The target is 2-amino-4-hydroxy-6-hydroxymethyldihydropteridine diphosphokinase, a folate biosynthesis enzyme from Eubacteriales. The site covers a helix and the loop after it, along with nearby strand and helix residues. The binder is a nanobody, numbered sequentially along its chain rather than by an antibody convention. All structures and binding effects here are computed, not measured.

Target sequence: MRAYLGLGSNLGDRAYYLEEAISALMSPTIKIVNTSRIYETEPWGVMDQPLYWNQVIEVETTLEPVDLLHACQEIELRLGRERKLHWGPRTIDIDLLLYDNRVSESEELTLPHPYLEDRAFVLAPLREISPKLVLPSGRSITDVSGEGKVHPLI

Starting nanobody: QVQLVESGGGLVQAGGSLRLSCTASGYTSRIGLMAWYRQAPGKERELVAAIKLLGVTEYADSVKGRFTISRDNTKNTVSLQMDSLKPEDTAVYYCNAMFLDRETRRVEEFWGQGTQVTVSS

Backbone model:
Amino acid sequence: MRAYLGLGSNLGDRAYYLEEAISALMSPTIKIVNTSRIYETEPWGVMDQPLYWNQVIEVETTLEPVDLLHACQEIELRLGRERKLHWGPRTIDIDLLLYDNRVSESEELTLPHPYLEDRAFVLAPLREISPKLVLPSGRSITDVSGEGKVHPLI
Amino acid sequence: QVQLVESGGGLVQAGGSLRLSCTASGYTSRIGLMAWYRQAPGKERELVAAIKLLGVTEYADSVKGRFTISRDNTKNTVSLQMDSLKPEDTAVYYCNAMFLDRETRRVEEFWGQGTQVTVSS
Repeated sequence: MRAYLGLGSNLGDRAYYLEEAISALMSPTIKIVNTSRIYETEPWGVMDQPLYWNQVIEVETTLEPVDLLHACQEIELRLGRERKLHWGPRTIDIDLLLYDNRVSESEELTLPHPYLEDRAFVLAPLREISPKLVLPSGRSITDVSGEGKVHPLI
Repeated sequence: QVQLVESGGGLVQAGGSLRLSCTASGYTSRIGLMAWYRQAPGKERELVAAIKLLGVTEYADSVKGRFTISRDNTKNTVSLQMDSLKPEDTAVYYCNAMFLDRETRRVEEFWGQGTQVTVSS
């Protein structure tokens, strides 16, 4: 099954946390197929935070969606996710964005990820690695810009 | 260039023990997954054990409770302690590693050349 994970960090060595998360995801059941460049965005609300670095990866997995979510949550926990303020700094977030064409509204897991089509920091890197992607809404990824300013890092 | 070097194979009597070791060299980023696979004559290569970067392990059902995988991230060495060996454990054992190449952003997979384990009755 094909899935897309969104990675985000704005605390500490952001490149380190993004790379550690990708490396920690590697397993016999999760194959990393593609990784986007890192995109920089301004955080919303709290003005004295470092800028967010966001990345999207494409994986092939034999895990069911909930098991994949739990694998992501385990990595967030071990890499020291910390939440001090609404919109506060984070060492690493790993979000399950898409899992094939599945739609889920369970309490534990919402697929597609809520507000996926509203967020440029997810859409830009997703478009980079999968420019022909059709979202579960039926829209092409090229037709959805989302909100926020983002730019790739070199 | 990444190289995986295996050691520790050999001939052992049933009920005995062996410890396999594999050291990775020539990489520029942290190795995400290290694993041992085995292949007996006429059979397909199968996973024996895997250990993820953060220490989570997986084992084939046939080796659970007898084999223990561990890794040393400072030396990039993976080991497989094999206890209570059975003749059906006879195979060529292969070290496997996956890592993210920082410059290309591609995941690379590498295999060792294999080390023979033979368990006699």

At the start, the nanobody's Leu33 lies against the target loop of Met26, Ser27 and Pro28, with Leu47, Ala50 and Glu58 also meeting Pro28. CDR2 reaches the target's Ser23, Ala24 and Arg78, while CDR3 extends across Glu19, Ile22 and the stretch around Thr35. Each round mutates the incumbent, the best design so far.

Round 1 makes Arg30Lys and Gly32Ser in CDR1: predicted binding deteriorates sharply versus the incumbent. Arg30 starts with a salt bridge to the target's Glu20, and Gly32 only grazes Ser23 and Met26. The mutant has no reliable pose to inspect. Lysine keeps the charge, whereas serine adds bulk and restricts the backbone, but their effects cannot be separated. Both are dropped.

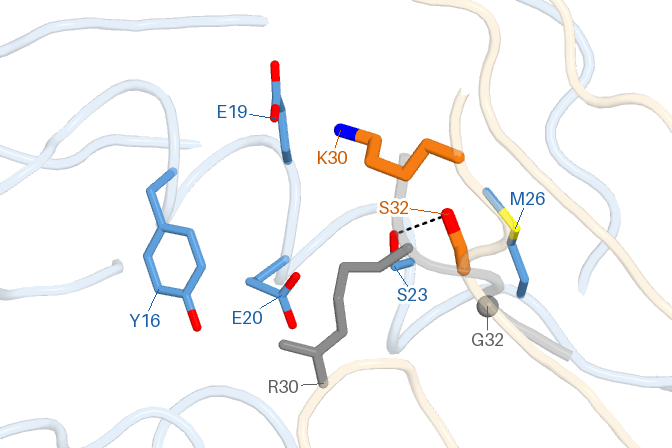
Arg30Lys and Gly32Ser, with old side chains in gray, new ones in orange, and target residues including Glu20, Ser23 and Met26 in blue. In every panel, a dashed line is a polar contact in that particular model; the discussion ignores those that don't recur across predictions.

In round 2, Leu54Ile in CDR2 gives a large decrease in computed binding. Leu54 rests against the target's Ala24 and Arg78 and makes a backbone hydrogen bond to Arg78; with isoleucine, the nanobody cannot be placed confidently. Isoleucine is similarly hydrophobic but branches nearer the backbone, so shape is the likely problem. Leucine stays.

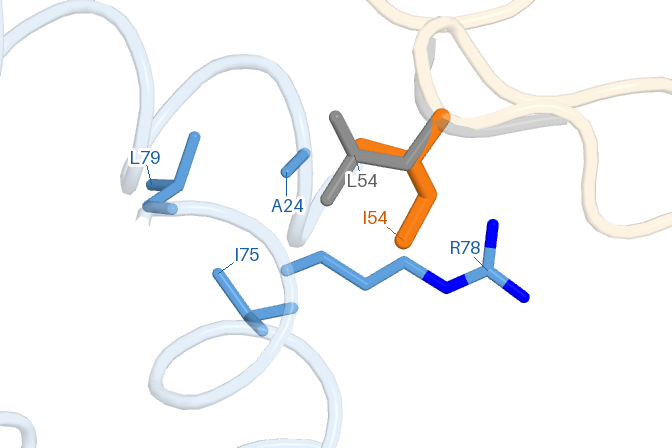
Leu54Ile beside the target's Ala24, Ile75, Arg78 and Leu79.

Introduced into the incumbent in round 3, Leu33Tyr and Leu54Ile produce a large predicted loss in binding. The CDR1 mutation puts a bulky ring where leucine meets the target's Met26, Ser27 and Pro28, and no dependable pose emerges. Because Leu54Ile does the same alone, this says little about tyrosine. Neither is kept.

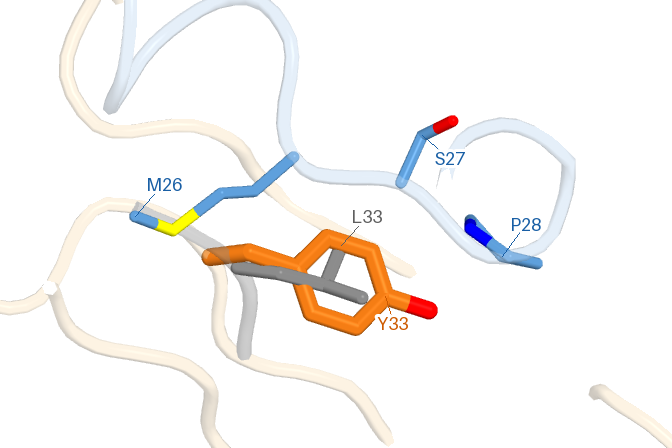
Leu33Tyr at the target's Met26, Ser27 and Pro28.

Round 4 makes Leu100Tyr in CDR3: modelled binding improves over the incumbent. Leucine contacts the target's Ile22; tyrosine keeps that contact and also packs against and hydrogen bonds to Thr35. A ring with a polar tip plausibly suits this junction of hydrophobic and polar surface. Nearby, the nanobody's Arg105 gains a hydrogen bond to the Thr35 backbone and loses its close approach to the like-charged Arg37. This design becomes the incumbent.

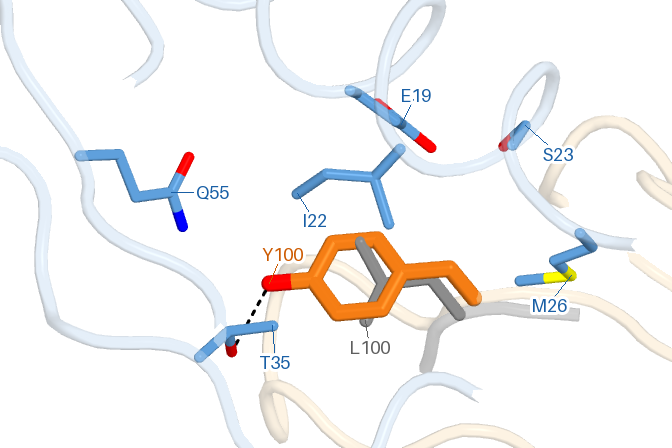
Leu100Tyr among target residues including Ile22, Met26, Thr35 and Gln55.

For Ser29Asn, Leu54Ile and Glu58Leu in round 5, the computed change in binding is a large decrease. Position 29 loses its faint touch on the target's Glu19, and Leu58 meets Pro28 as glutamate does. Ile54 holds on to Arg78 but gives up leucine's packing with Ala24 and Ile75, and neighbouring Leu53 loses its contacts with Glu20, Ser23 and Ala24. This fits the idea that isoleucine unseats CDR2, though the other mutations may contribute. All are discarded.

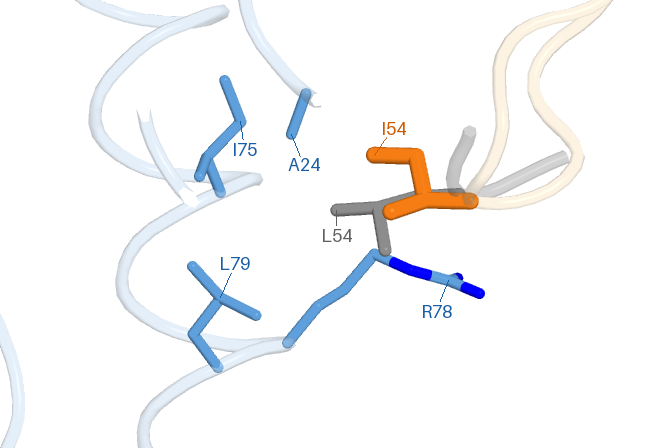
Leu54Ile with the target's Ala24, Ile75, Arg78 and Leu79.

In round 6, Met98Leu and Arg102Ala in CDR3 produce a gain in predicted binding. Either residue at 98 only brushes the target's Met26. Ala102 still touches Glu19 but loses arginine's salt bridge, while the nanobody's Tyr100 picks up Met26. Exposed ion pairs often give little net benefit, since water competes for both charges, which may explain why this one is dispensable. Neither mutation can be credited alone, and both carry forward.

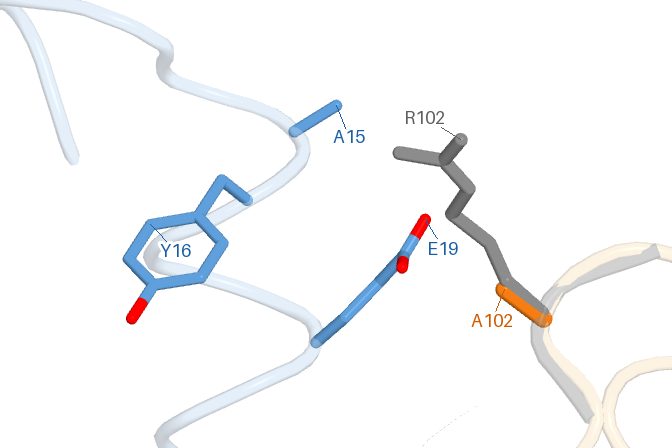
Arg102Ala near the target's Ala15, Tyr16 and Glu19.

Round 7 makes Ala50Gly, Phe99Trp and Arg105Phe: predicted binding deteriorates greatly versus the incumbent. Without a methyl group, position 50 loses the target's Pro28, and Trp99, like phenylalanine, just skims Met26. Phe105 keeps the backbone hydrogen bond to Thr35 and reaches Ile38, but forfeits the Glu128 salt bridge and the bond to Thr35's own backbone. The nanobody's Tyr100 switches its hydrogen bond from Thr35 to Gln55. Any of these could matter, and the incumbent stands.

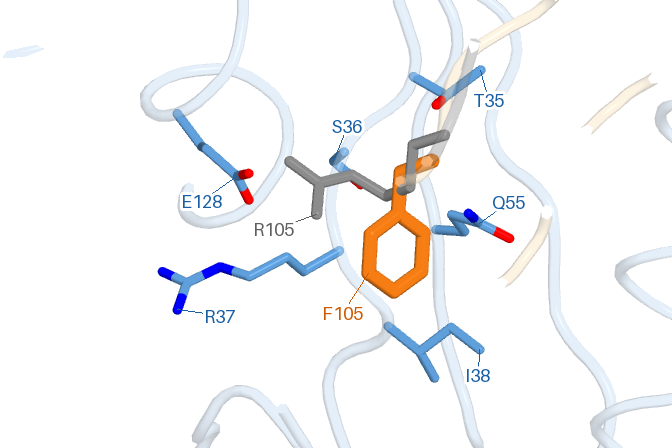
Arg105Phe beside target residues including Thr35, Arg37, Ile38 and Glu128.

In round 8, Lys52Val and Leu53Phe in CDR2 give a decrease in modelled binding. Valine preserves lysine's contact with the target's Ser27. Leu53 lies along Glu20, Ser23 and Ala24, whereas phenylalanine merely grazes Glu20. The rigid ring may fit this helix face poorly, although valine's share is unknown. Both are dropped.

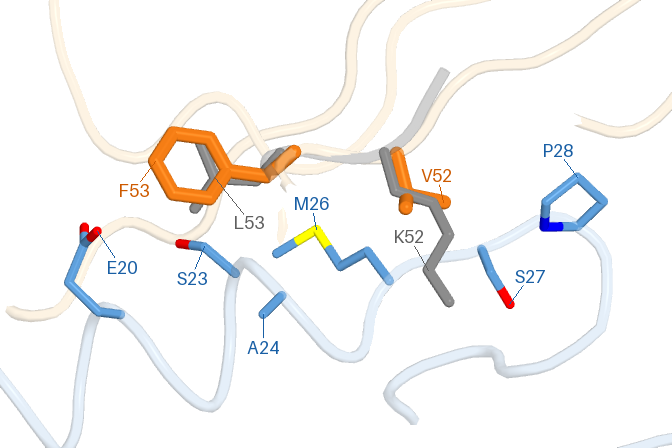
Lys52Val and Leu53Phe near target residues including Glu20, Ser23, Ala24 and Ser27.

Introduced alone in round 9, Leu33His produces a large loss in predicted binding. Histidine meets the same target residues as leucine, Met26, Ser27 and Pro28, but the nanobody's Ala50 loses Pro28 and its Leu53 loses Ser23 and Ala24. A flat, polar ring seems to seat less well on this loop, disturbing the packing around it. Leucine remains.

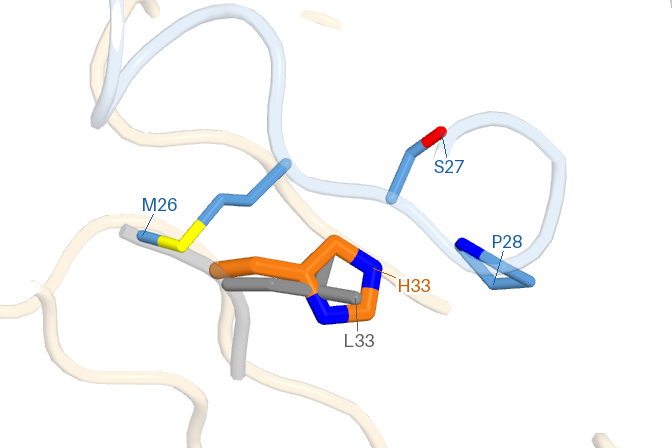
Leu33His against the target's Met26, Ser27 and Pro28.

Round 10 makes Arg105Tyr: computed binding holds roughly steady versus the incumbent. Tyrosine keeps the backbone hydrogen bond to the target's Thr35 and packs against Arg37 and Ile38, without the Glu128 salt bridge. The nanobody's Tyr100 again trades Thr35 for Gln55 as its hydrogen bond partner. Position 105 apparently needs no charge, which hints that round 7 suffered from its other mutations. Arginine is retained.

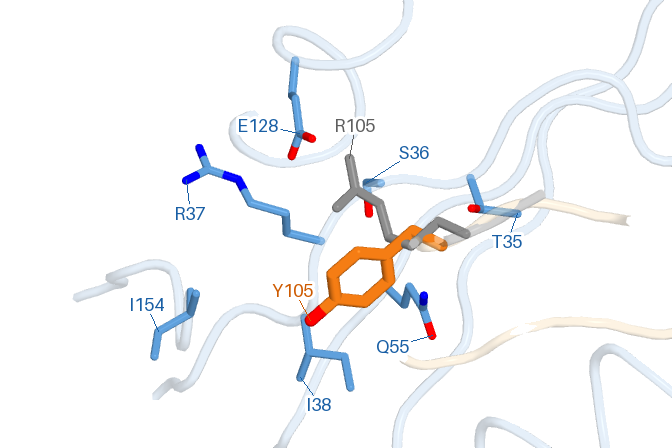
Arg105Tyr with target residues including Thr35, Arg37, Ile38 and Glu128.

For Leu33Ala and Leu53Phe in round 11, the predicted change in binding is a large decrease. Alanine hardly reaches the target's Met26 and Ser27 and misses Pro28, which the nanobody's Glu58 also loses. Phe53 contacts Glu20 but again leaves Ser23 and Ala24. Both leucines probably fill space that these replacements cannot, though the blame cannot be divided. Neither mutation is kept.

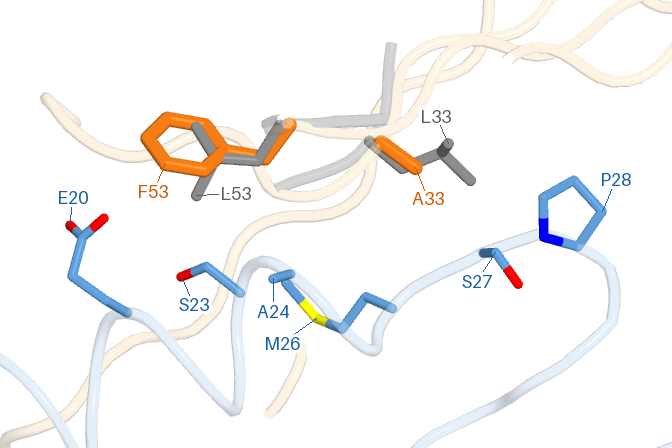
Leu33Ala and Leu53Phe near target residues including Ser23, Ala24, Met26 and Pro28.

In round 12, Lys52Gln, Glu58His and Asp101Asn produce a gain in modelled binding. Gln52 keeps lysine's contact with the target's Ser27 and adds a hydrogen bond to the Ala24 backbone, a natural partner for an amide. His58 takes over the packing on Pro28, and position 101 has no lasting contact before or after. The new bond is a plausible contributor, but no mutation is isolated. All three enter the incumbent.

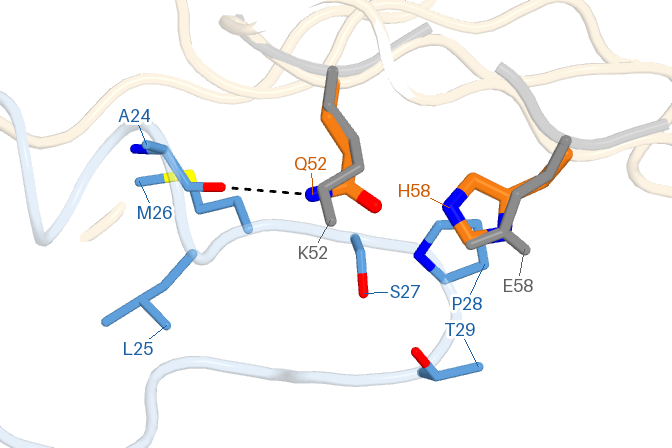
Lys52Gln and Glu58His beside target residues including Ala24, Ser27 and Pro28.

Round 13 makes Ala102Lys: predicted binding is about level with the incumbent. Lysine keeps alanine's contact with the target's Glu19 and restores a salt bridge to it. Together with round 6, this suggests that pairing with Glu19 earns little. Alanine stays.

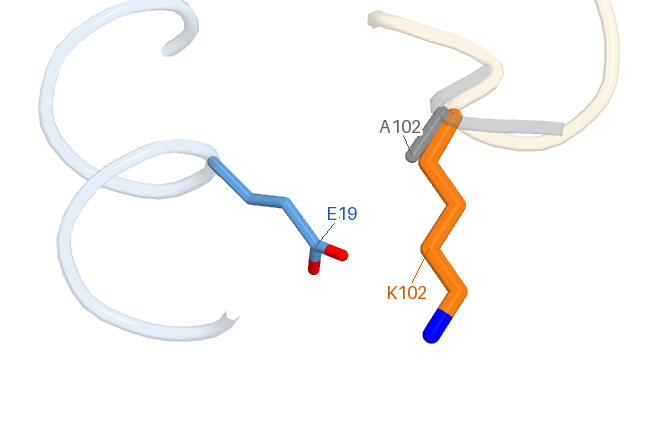
Ala102Lys facing the target's Glu19.

In round 14, Leu54Pro, Phe99Asp and Tyr100Phe give a decrease in computed binding. Proline keeps the target's Ala24 and Arg78 but loses Ile75, and position 99 remains marginal at Met26. Phe100 still packs against Ile22 and Thr35 but lacks the hydroxyl to hydrogen bond, and the nanobody's Arg105 loses its backbone bond to Thr35. These losses offer a likely explanation without singling out one mutation. All are discarded.

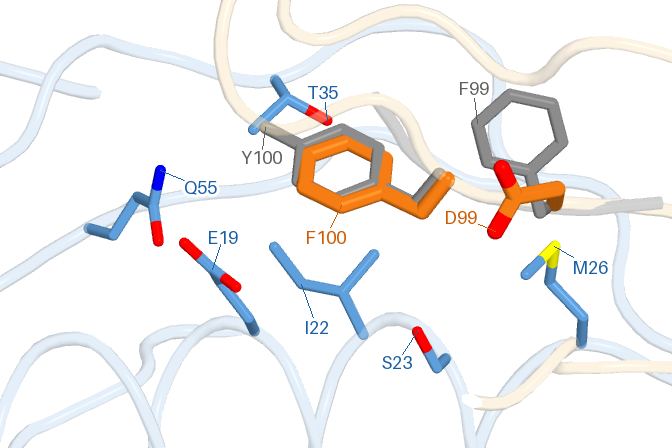
Tyr100Phe and Phe99Asp near target residues including Ile22, Met26 and Thr35.

Introduced in round 15, Arg30Gln produces essentially no change in predicted binding. In this incumbent, Arg30 has no salt bridge and only brushes the target's Tyr16, Glu20 and Ser23; glutamine brushes the latter two. The position looks peripheral, which casts suspicion on Gly32Ser in round 1, although the background differs. Arginine is kept.

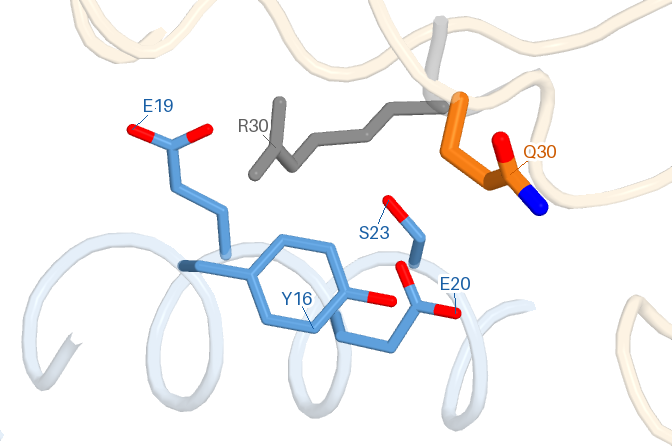
Arg30Gln near the target's Tyr16, Glu19, Glu20 and Ser23.

The best design overall comes from round 12 and carries Lys52Gln, Glu58His, Met98Leu, Leu100Tyr, Asp101Asn and Arg102Ala. Its predicted binding is far better than the starting nanobody's, and its interface is modelled with confidence.

Final nanobody: QVQLVESGGGLVQAGGSLRLSCTASGYTSRIGLMAWYRQAPGKERELVAAIQLLGVTHYADSVKGRFTISRDNTKNTVSLQMDSLKPEDTAVYYCNALFYNAETRRVEEFWGQGTQVTVSS

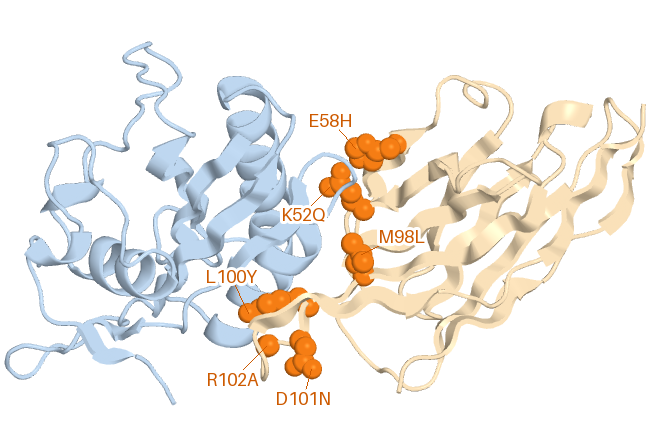
The whole final complex, with the target in pale blue, the nanobody in pale orange and side chains that differ from the start as orange spheres.

Against this target, the predictions favor closely fitted aliphatic side chains: leucine at nanobody position 33 on the Met26 to Pro28 loop, at 53 on Ser23 and Ala24, and at 54 against Ala24, Ile75 and Arg78. The nanobody's Leu47, Ala50 and His58 surround Pro28, and Val107 covers Met26 and Ile32, though none is tested alone. Polar groups appear most useful alongside packing, as with tyrosine at 100 spanning the target's Ile22 and Thr35 and, less certainly, glutamine at 52 bonding to the Ala24 backbone.

Charge seems optional at nanobody positions 30, 102 and 105, where arginine and tyrosine at 105 both keep a backbone bond to the target's Thr35. The clearest things to avoid are isoleucine at 54 and histidine at 33. Alanine at 33, phenylalanine at 53, serine at 32 and glycine at 50 are also suspect, though each is seen only with other mutations.